Scientist: What part of the target does this binder cover?

Colleague: Mostly a helical face rich in methionine, with charged residues around it, plus part of a neighbouring strand surface. The binder is a 63-residue minibinder that lays two helices over it. The target is the nascent polypeptide-associated complex protein from an unclassified Candidatus Hadarchaeia archaeon, possibly just one domain of it.

Scientist: Here are the starting sequences.
Target: MFPKRIDRRQMERAMRQMGVKMEDLESVREVVIKLADKDIVIPNAQVTRTDMAGQRSYQVSGQEFERKPESELNEDDLKLVMEQAGVDRAAAIQALKESGGDLARAILKLKGG
Starting binder: SVEETERWLRRAEAFLALLQEWLRENRASGEPDPGLEREILKAMGVARRTAAVLREELRRSAQ

Folding the sequences together gives this model.
């Protein structure tokens, strides 16, 4: 049985000779995969980044959960924008999206123009 | 270039063959190292995916 250190060292040498760069990313707080209708969140994910032949990839593992997309608008905020700016729902949605969810900015944008 | 893509493909395939041999060697040892096995399997995945991309690039170049 040869030592684990020698086996790992040989593997690292072979990777350098083949032009492979593998890196375990440290202190990953979370990985978020943003889908059209949900976010998949993997807190404290184990992530390995690899570069080979101009191809970069990420291998992600860990426990996942789903949540609503961050851009989903609050209904109470929509009603407030509609009321304060005198606009329909579609206009309020667009103004809030363009204002990053900031009510005051969205209302001012709709009133000033 | 096609030539550069072919070189990288040969490298990826050679690396995969080496990793397969090390996997067999580690599994055949009296005390297989599961941490090393995980590292070998990760690298094999990378080599396979890289080779697949390069083979597709060569196929498109032959059209």
């Amino acid at each position: 049985m040869f030592p684990k250190r020698i086996d790992r060292r040989q593997m690292e040498r072979a990777m350098r000779q083949m032009g492979v760069k593998m890196e375990d990313l440290e202190s990953v707080r979370e990985v978020v995969i943003k889908l059209a209708d949900k976010d998949i969140v993997i807190p404290n994910a184990q992530v390995t980044r690899t570069d080979m032949a101009g191809q970069r990839s990420y291998q992600v593992s860990g426990q996942e959960f789903e949540r609503k997309p961050e851009s989903e608008l609050n209904e109470d905020d929509l009603k407030l924008v509609m009321e304060q700016a005198g606009v329909d729902r579609a206009a309020a949605i667009q103004a809030l999206k363009e204002s990053g969810g900031d009510l005051a900015r969205a209302i001012l944008k709709l009133k000033g123009g | 270039s096609v030539e550069e893509t072919e070189r990288w493909l040969r490298r990826a395939e050679a690396f995969l063959a080496l990793l397969q041999e090390w996997l067999r060697e580690n599994r055949a040892s009296g005390e297989p190292d599961p941490g090393l096995e995980r590292e070998i399997l990760k690298a094999m995945g990378v080599a396979r995916r890289t080779a697949a991309v390069l083979r597709e690039e060569l196929r498109r170049s032959a059209q």

Colleague: One caution: both the structures and the verdicts on binding are computed, and no experiment stands behind them. In the starting model, the binder's Phe15 and Trp22 sit among the target's Met11, Ala14, Met15 and Met18. On the second helix, Lys42 pairs with the target's Asp24, while Glu39 lies near that same aspartate, like charge facing like.

Scientist: The first variant carries R11E, D33N and K42L. Arg11 only grazes the target's Met18 and Met52, and Asp33, in the loop, has no steady contact. Lys42 packs against Met22, forms a salt bridge with Asp24 and hydrogen-bonds to Thr48. Is it predicted to bind the target weaker than the start, or stronger?

Colleague: Weaker, most likely, by the predictions, so the start remains the running best. The model finds no trustworthy docked arrangement, so there are no new contacts to read. One plausible factor is that leucine cannot replace lysine's charge opposite Asp24, but the three replacements are not separated.

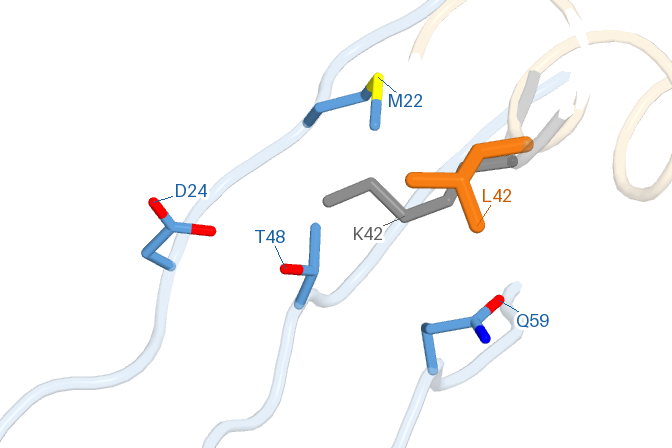
Close-up of K42L, with the old side chain in gray, the new one in orange and the target's Met22, Asp24, Thr48 and Gln59 in blue. Throughout, dashed lines are the polar contacts of just the one model drawn; some don't hold up in repeat predictions, and the text doesn't count them.

Scientist: Next come E31D, E39D, I40L and L54K. Glu31 touches nothing steadily, Glu39 is the one near Asp24, Ile40 packs on the target's Met11, and Leu54 on its Ala53. Is this predicted to be a worse binder than the running best?

Colleague: No, it is predicted to bind better, and all four replacements carry forward. Asp39 now forms a salt bridge with the target's Arg8 and packs on Met11 and Met22. Leu40 keeps Met11, while Lys54 only brushes Ala53. The new pairing of opposite charges at position 39 may help, though nothing isolates it.

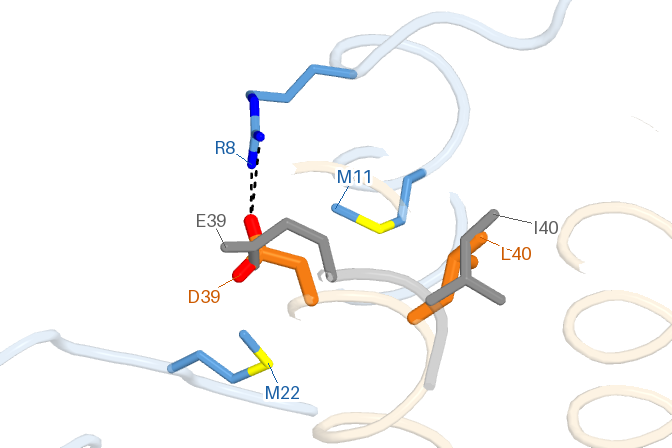
Close-up of E39D and I40L, with the target's Arg8, Met11 and Met22.

Scientist: What do S29D, V46A and A47R together do to the predicted strength of the complex? Ser29 has no steady contact, Val46 packs on the target's Thr50 and Met52, and Ala47 on Met52.

Colleague: They weaken it greatly, according to the predictions, and the running best stands. No reliable pose emerges. Perhaps a large, charged arginine fits poorly where small Ala47 met a methionine, but the blame could be shared.

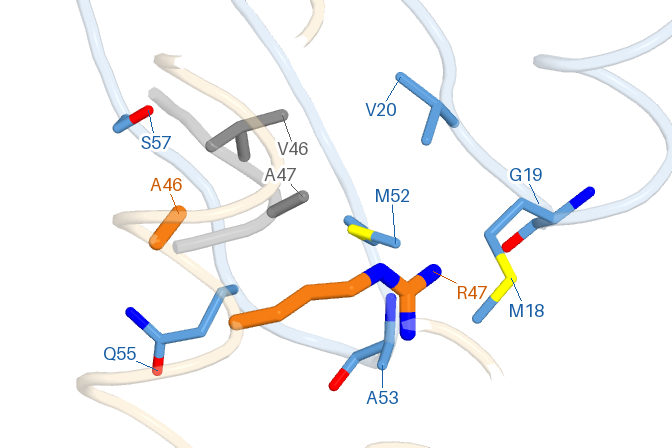
Close-up of V46A and A47R laid onto the earlier design's pose, with the target's Met18, Gly19, Val20, Met52, Ala53, Gln55 and Ser57.

Scientist: Does pairing A47V with R49Q reduce the predicted affinity? Ala47 packs on the target's Met52, and Arg49 makes only slight contact with Ser57 and Gln59.

Colleague: Yes, predicted affinity decreases, and neither replacement is kept. Val47 still packs on Met52, and Gln49 still grazes Ser57. Elsewhere, Phe15 loses Val20 and Met52, and Trp22 loses Gln10. Valine's extra bulk may disturb the fit, but that is only an inference.

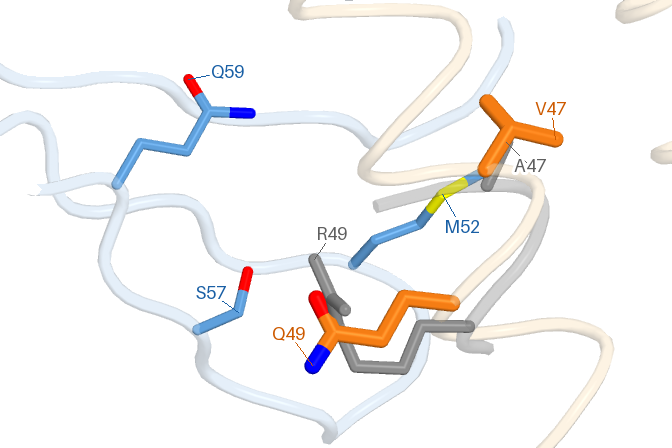
Close-up of R49Q and A47V, with the target's Met52, Ser57 and Gln59.

Scientist: Now F15M, E25T, D39E and A47L. Phe15 packs on the target's Ala14, Met15, Met18, Val20 and Met52; Glu25 grazes Lys4; Asp39 holds Arg8 and packs on Met11 and Met22; Ala47 packs on Met52. Should this variant be considered a downgrade, going by the predictions?

Colleague: Yes, a severe one, as modelled, so the running best is unchanged. The partners cannot be placed together with confidence. Losing the aromatic ring at the centre of that contact patch may matter, but four changes at once leave the cause open.

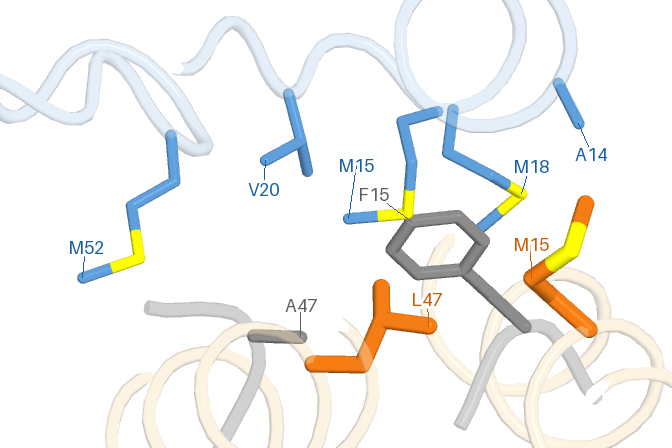
Close-up of F15M and A47L, with the target's Ala14, Met15, Met18, Val20 and Met52.

Scientist: Is a variant with K42E, A43F and R49K predicted to bind weaker than the running best, or stronger? Lys42 packs on the target's Met22, Thr48 and Gln59, with its salt bridge to Asp24 and hydrogen bond to Thr48. Ala43 lightly touches Met15 and Met22, and Arg49 lightly touches Ser57 and Gln59.

Colleague: Much weaker, most likely, in the predictions; nothing carries forward. The docked position is again unresolved. Glutamate would put a negative charge near Asp24 where a positive one had been, a likely contributor, though not an isolated one.

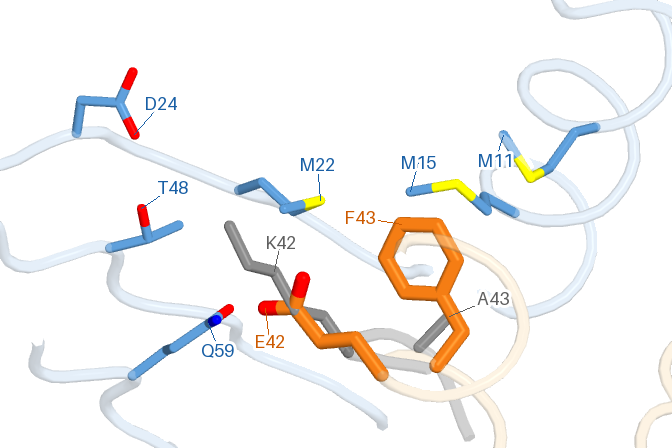
Close-up of K42E and A43F, with the target's Met11, Met15, Met22, Asp24, Thr48 and Gln59.

Scientist: Take W22I, D39M and V46A. Trp22 packs on the target's Ile6, Gln10, Met11 and Ala14; Asp39 holds Arg8 and packs on Met11 and Met22; Val46 packs on Thr50 and Met52. Is it expected to bind worse than the running best?

Colleague: No, about the same, by prediction, and the running best is retained. Ile22 and Met39 each keep only Met11, and Ala46 keeps only Thr50. So many contacts lost without a drop in rank is something the contacts don't explain.

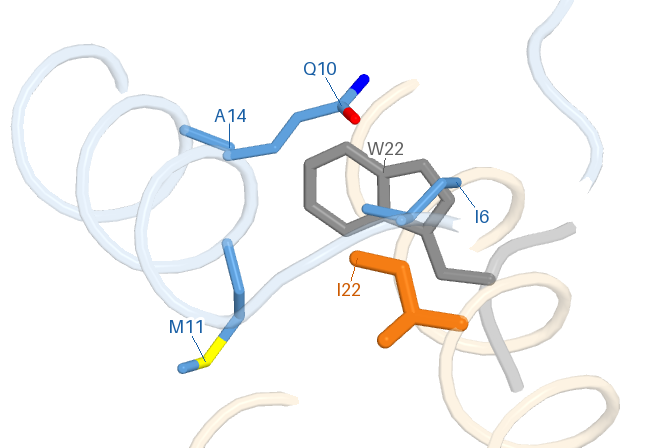
Close-up of W22I, with the target's Ile6, Gln10, Met11 and Ala14.

Scientist: What do F15E, D31E and K54H do to the predicted strength of the complex? Phe15 has its five partners, Asp31 no steady contact, and Lys54 a faint one with the target's Ala53.

Colleague: They weaken it severely, the predictions say, and the running best holds. No dependable pose is available. A charged glutamate is a poor match for the methionines around Phe15, which is the likeliest reason, though the other two changes came with it.

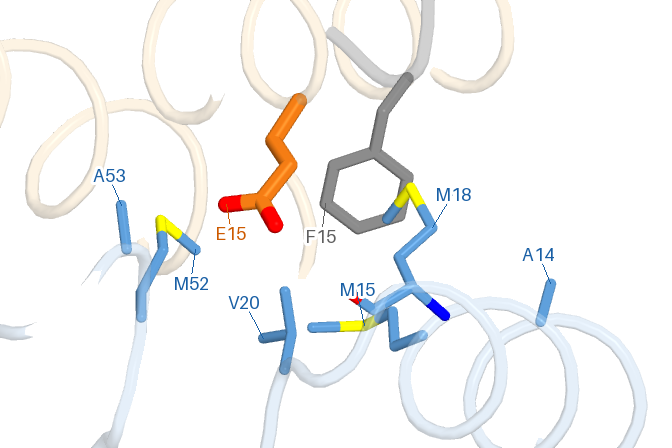
Close-up of F15E, with the target's Ala14, Met15, Met18, Val20, Met52 and Ala53.

Scientist: V46A returns, this time with R49I. Val46 packs on the target's Thr50 and Met52, and Arg49 grazes Ser57 and Gln59. Does the pair reduce predicted affinity?

Colleague: No, predicted affinity increases, and both replacements join the running best. Ala46 keeps Thr50, and Ile49 touches nothing steadily. The backbone of Lys42 gains a hydrogen bond to Gln59, but the losing A47V and R49Q pair gained that too, so the contacts don't really account for the improvement.

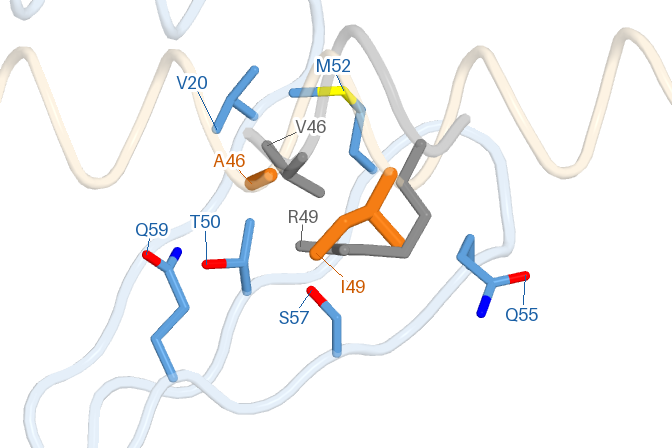
Close-up of V46A and R49I, with the target's Val20, Thr50, Met52, Gln55, Ser57 and Gln59.

Scientist: With L36F and V53S, is the result a predicted downgrade? Leu36 now packs on the target's Ile6, and Val53 on Gln55.

Colleague: No, essentially a lateral move in the predictions, so the running best keeps Leu36 and Val53. Phe36 holds Ile6 and adds Met11, while Ser53 hydrogen-bonds to Gln55. Each site seems to trade one suitable contact for another.

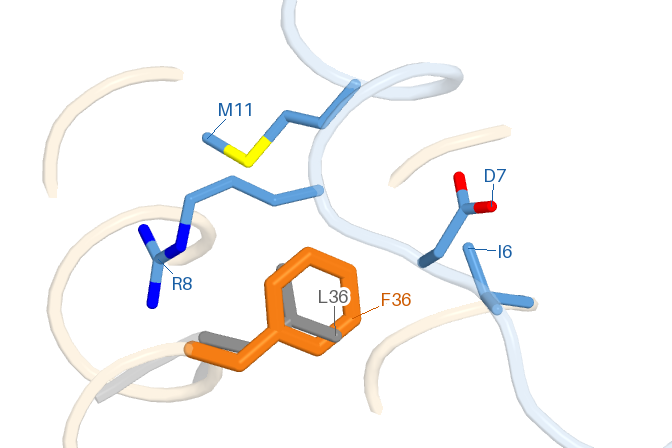
Close-up of L36F, with the target's Ile6, Asp7, Arg8 and Met11.

Scientist: Are A12M, F15V and D39Q together predicted to make binding weaker or stronger? Ala12 skims the target's Met18, Phe15 has the same five partners, and Asp39 holds Arg8 and packs on Met11.

Colleague: Far weaker, most likely, as computed, and the running best stays put. The model commits to no binding position. Valine is much smaller than phenylalanine and may leave that patch underfilled, but the trio was tested only together.

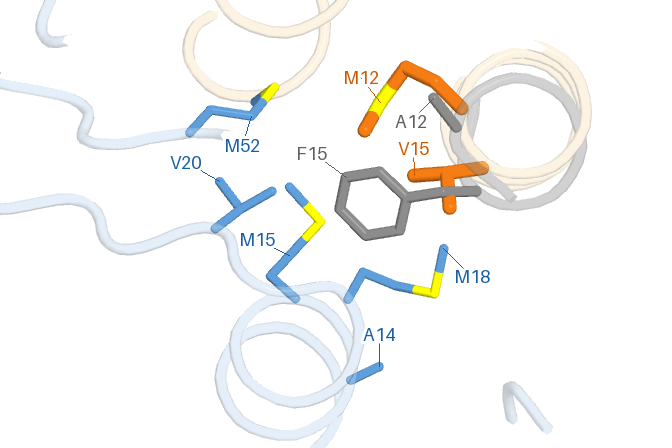
Close-up of F15V and A12M, with the target's Ala14, Met15, Met18, Val20 and Met52.

Scientist: Then W8E, A12V and D39K. Trp8 packs on the target's Met18, Met52 and Ala53; Ala12 skims Met18; Asp39 still holds Arg8 and packs on Met11. Is this predicted to be a worse binder?

Colleague: No, a better one by prediction, and all three carry forward. Glu8 only grazes Ala53, but Val12 packs on Met52. Lys39 packs on Met11 and Met15 and pairs with the target's Glu12. That new opposite-charge pair may offset the lost one, though no single change can be credited.

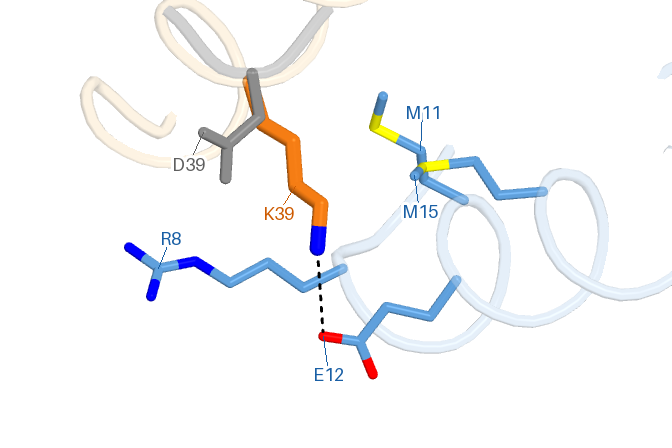
Close-up of D39K, with the target's Arg8, Met11, Glu12 and Met15.

Scientist: What do L18E, W22I and E25R do to the predicted strength? Leu18 has no steady contact, Trp22 packs on the target's Ile6, Met11 and Ala14, and Glu25 on Lys4.

Colleague: They strengthen it, the predictions suggest, and all three are kept. Arg25 forms a salt bridge with Asp7 and hydrogen-bonds to Gln10. Ile22 packs on Asp7, Gln10 and Met11, and Glu18 brushes Gln10 and Ala14. The loop's Asp31 also gains a salt bridge with Lys4. Better charge matching is a reasonable inference for the set.

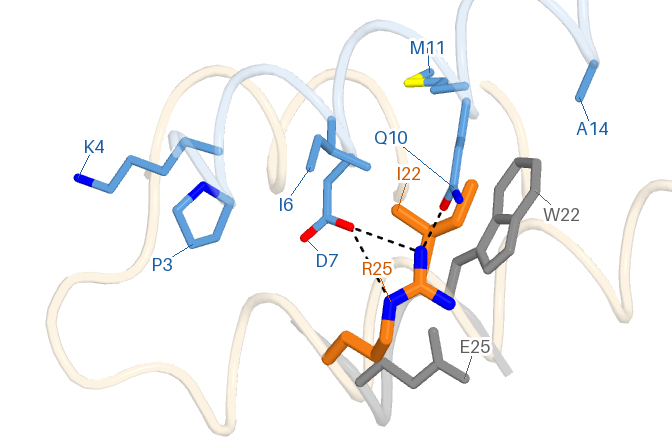
Close-up of W22I and E25R, with the target's Pro3, Lys4, Ile6, Asp7, Gln10, Met11 and Ala14.

Scientist: Does combining E18K, I22E and A46G reduce predicted affinity? Glu18 and Ile22 have the contacts just described, and Ala46 packs on the target's Thr50.

Colleague: Yes, predicted affinity falls sharply, and the running best is untouched. No convincing pose survives. Glutamate at 22 would bring negative charge close to Asp7, which probably hurts, but the other changes may too.

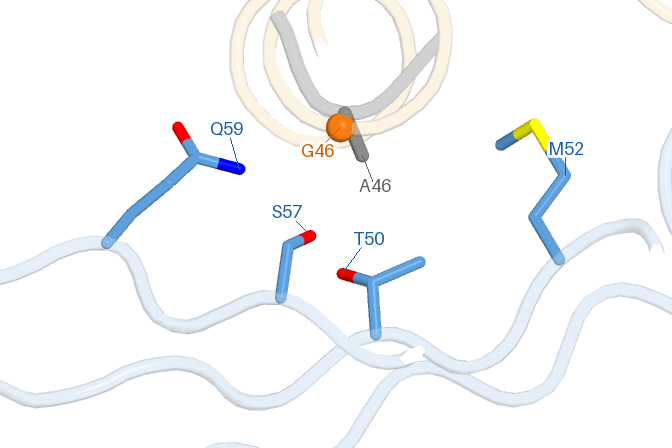
Close-up of A46G laid onto the earlier design's pose, with the target's Thr50, Met52, Ser57 and Gln59.

Scientist: And I22K with L36V: a predicted downgrade? Ile22 packs on the target's Asp7, Gln10 and Met11, and Leu36 on Asp7, Arg8 and Met11.

Colleague: Yes, a downgrade, as predicted, and neither is kept. Lys22 packs only on Ile6, and Val36 on Ile6 and Asp7. Arg25 loses both Asp7 and Gln10, even as the loop gains contacts with Arg5. Both replacements give up Met11, so a thinner nonpolar contact is a fair guess.

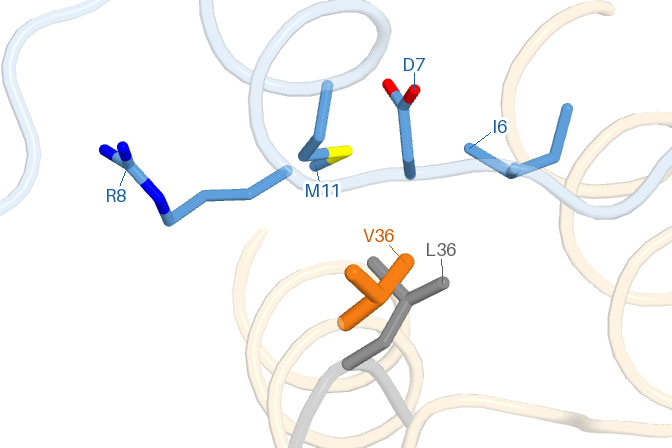
Close-up of L36V, with the target's Ile6, Asp7, Arg8 and Met11.

Scientist: Consider D33E, K42S, G45P and T50F. Asp33 packs on the target's Lys4 and pairs with Arg8. Lys42 has its Asp24 salt bridge, its Thr48 and Met22 contacts, and a backbone hydrogen bond to Gln59. Gly45 grazes Gln59, and the binder's Thr50 packs on Met52 and Gln55. Is the predicted binding weaker or stronger?

Colleague: Much weaker, most likely, in the model's view; the running best remains. Glu33 keeps both contacts, but Ser42 retains only a hydrogen bond to Gln59. Pro45 touches nothing steadily, and Phe50 packs on Met52 and Ala53. The missing charge pair with Asp24 may contribute, among four changes.

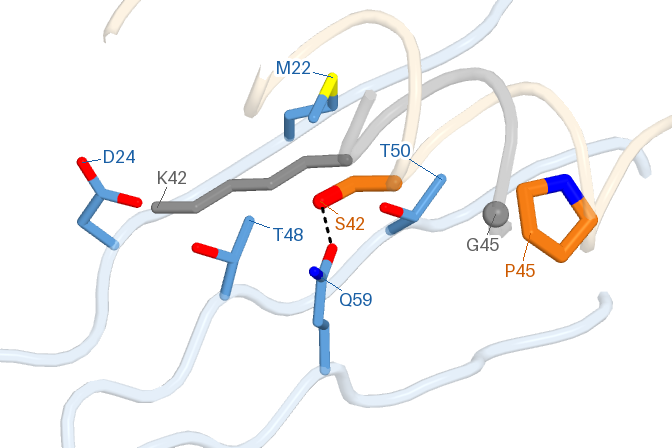
Close-up of K42S and G45P, with the target's Met22, Asp24, Thr48, Thr50 and Gln59.

Scientist: What about L36V, K42D and A47S? Leu36 packs on the target's Asp7, Arg8 and Met11; Lys42 has the contacts just listed; Ala47 packs on Met52. Is it predicted to bind worse?

Colleague: Yes, worse by prediction, so none is adopted. Val36 keeps only Arg8. Asp42 keeps Met22 and the backbone bond to Gln59 but loses the salt bridge and Thr48, and Ser47 still meets Met52. Aspartate facing Asp24 sets like charges together, a probable but unisolated cause.

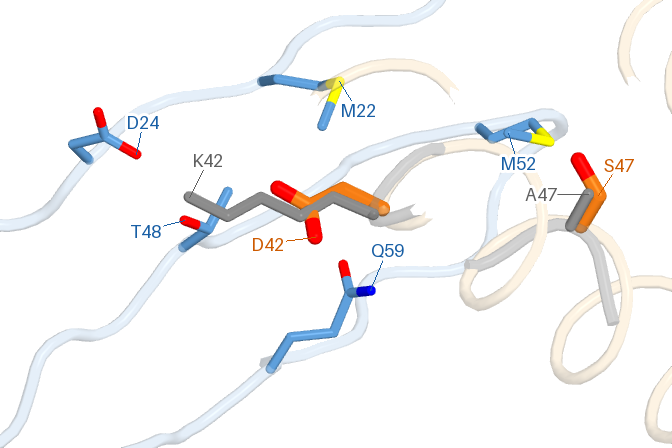
Close-up of K42D and A47S, with the target's Met22, Asp24, Thr48, Met52 and Gln59.

Scientist: Which design finishes on top?

Colleague: The one that took in L18E, W22I and E25R, on top of the earlier kept changes. It is predicted to bind far better than the start, with a confidently modelled interface.
Final binder: SVEETERELRRVEAFLAELQEILRRNRASGDPDPGLERKLLKAMGAARITAAVKREELRRSAQ

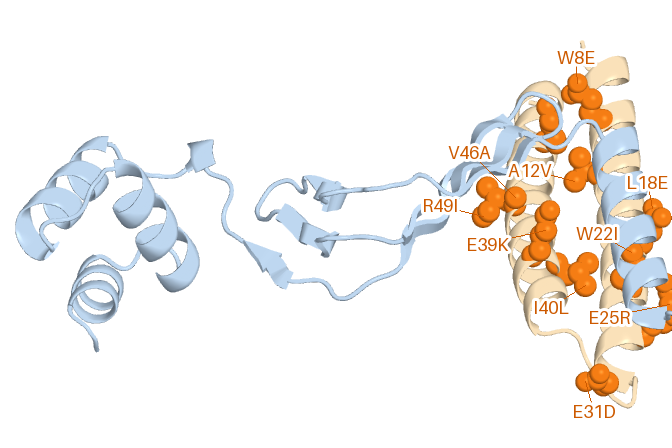
The whole final complex, with the target in pale blue, the binder in pale orange and the side chains that differ from the start as orange spheres.

Scientist: So what does this target want from a binder?

Colleague: The predictions favor an aromatic Phe15 among Ala14, Met15, Met18, Val20 and Met52; methionine, glutamate and valine there all appeared in variants predicted to be far weaker. They favor Lys42 opposite Asp24, since leucine, glutamate, serine and aspartate all came with predicted losses. In every case other changes were present, so the evidence is consistent, not conclusive.

Scientist: And the supporting positions?

Colleague: Small Ala47 seems to suit Met52: arginine, valine, leucine and serine all sat in losing sets. Position 22 favors a nonpolar side chain over Met11, with isoleucine faring well and glutamate or lysine appearing only in variants predicted to be weaker. Leucine at 36 looks safer than valine, and phenylalanine seems tolerated. Around the edge, Arg25 meets Asp7, while Asp31 and Asp33 meet Lys4 and Arg8. Position 39 is less clear: aspartate and lysine both appeared in improved sets. Above all, the predictions favor avoiding a charge at position 15 and a negative charge at 42, beside Asp24.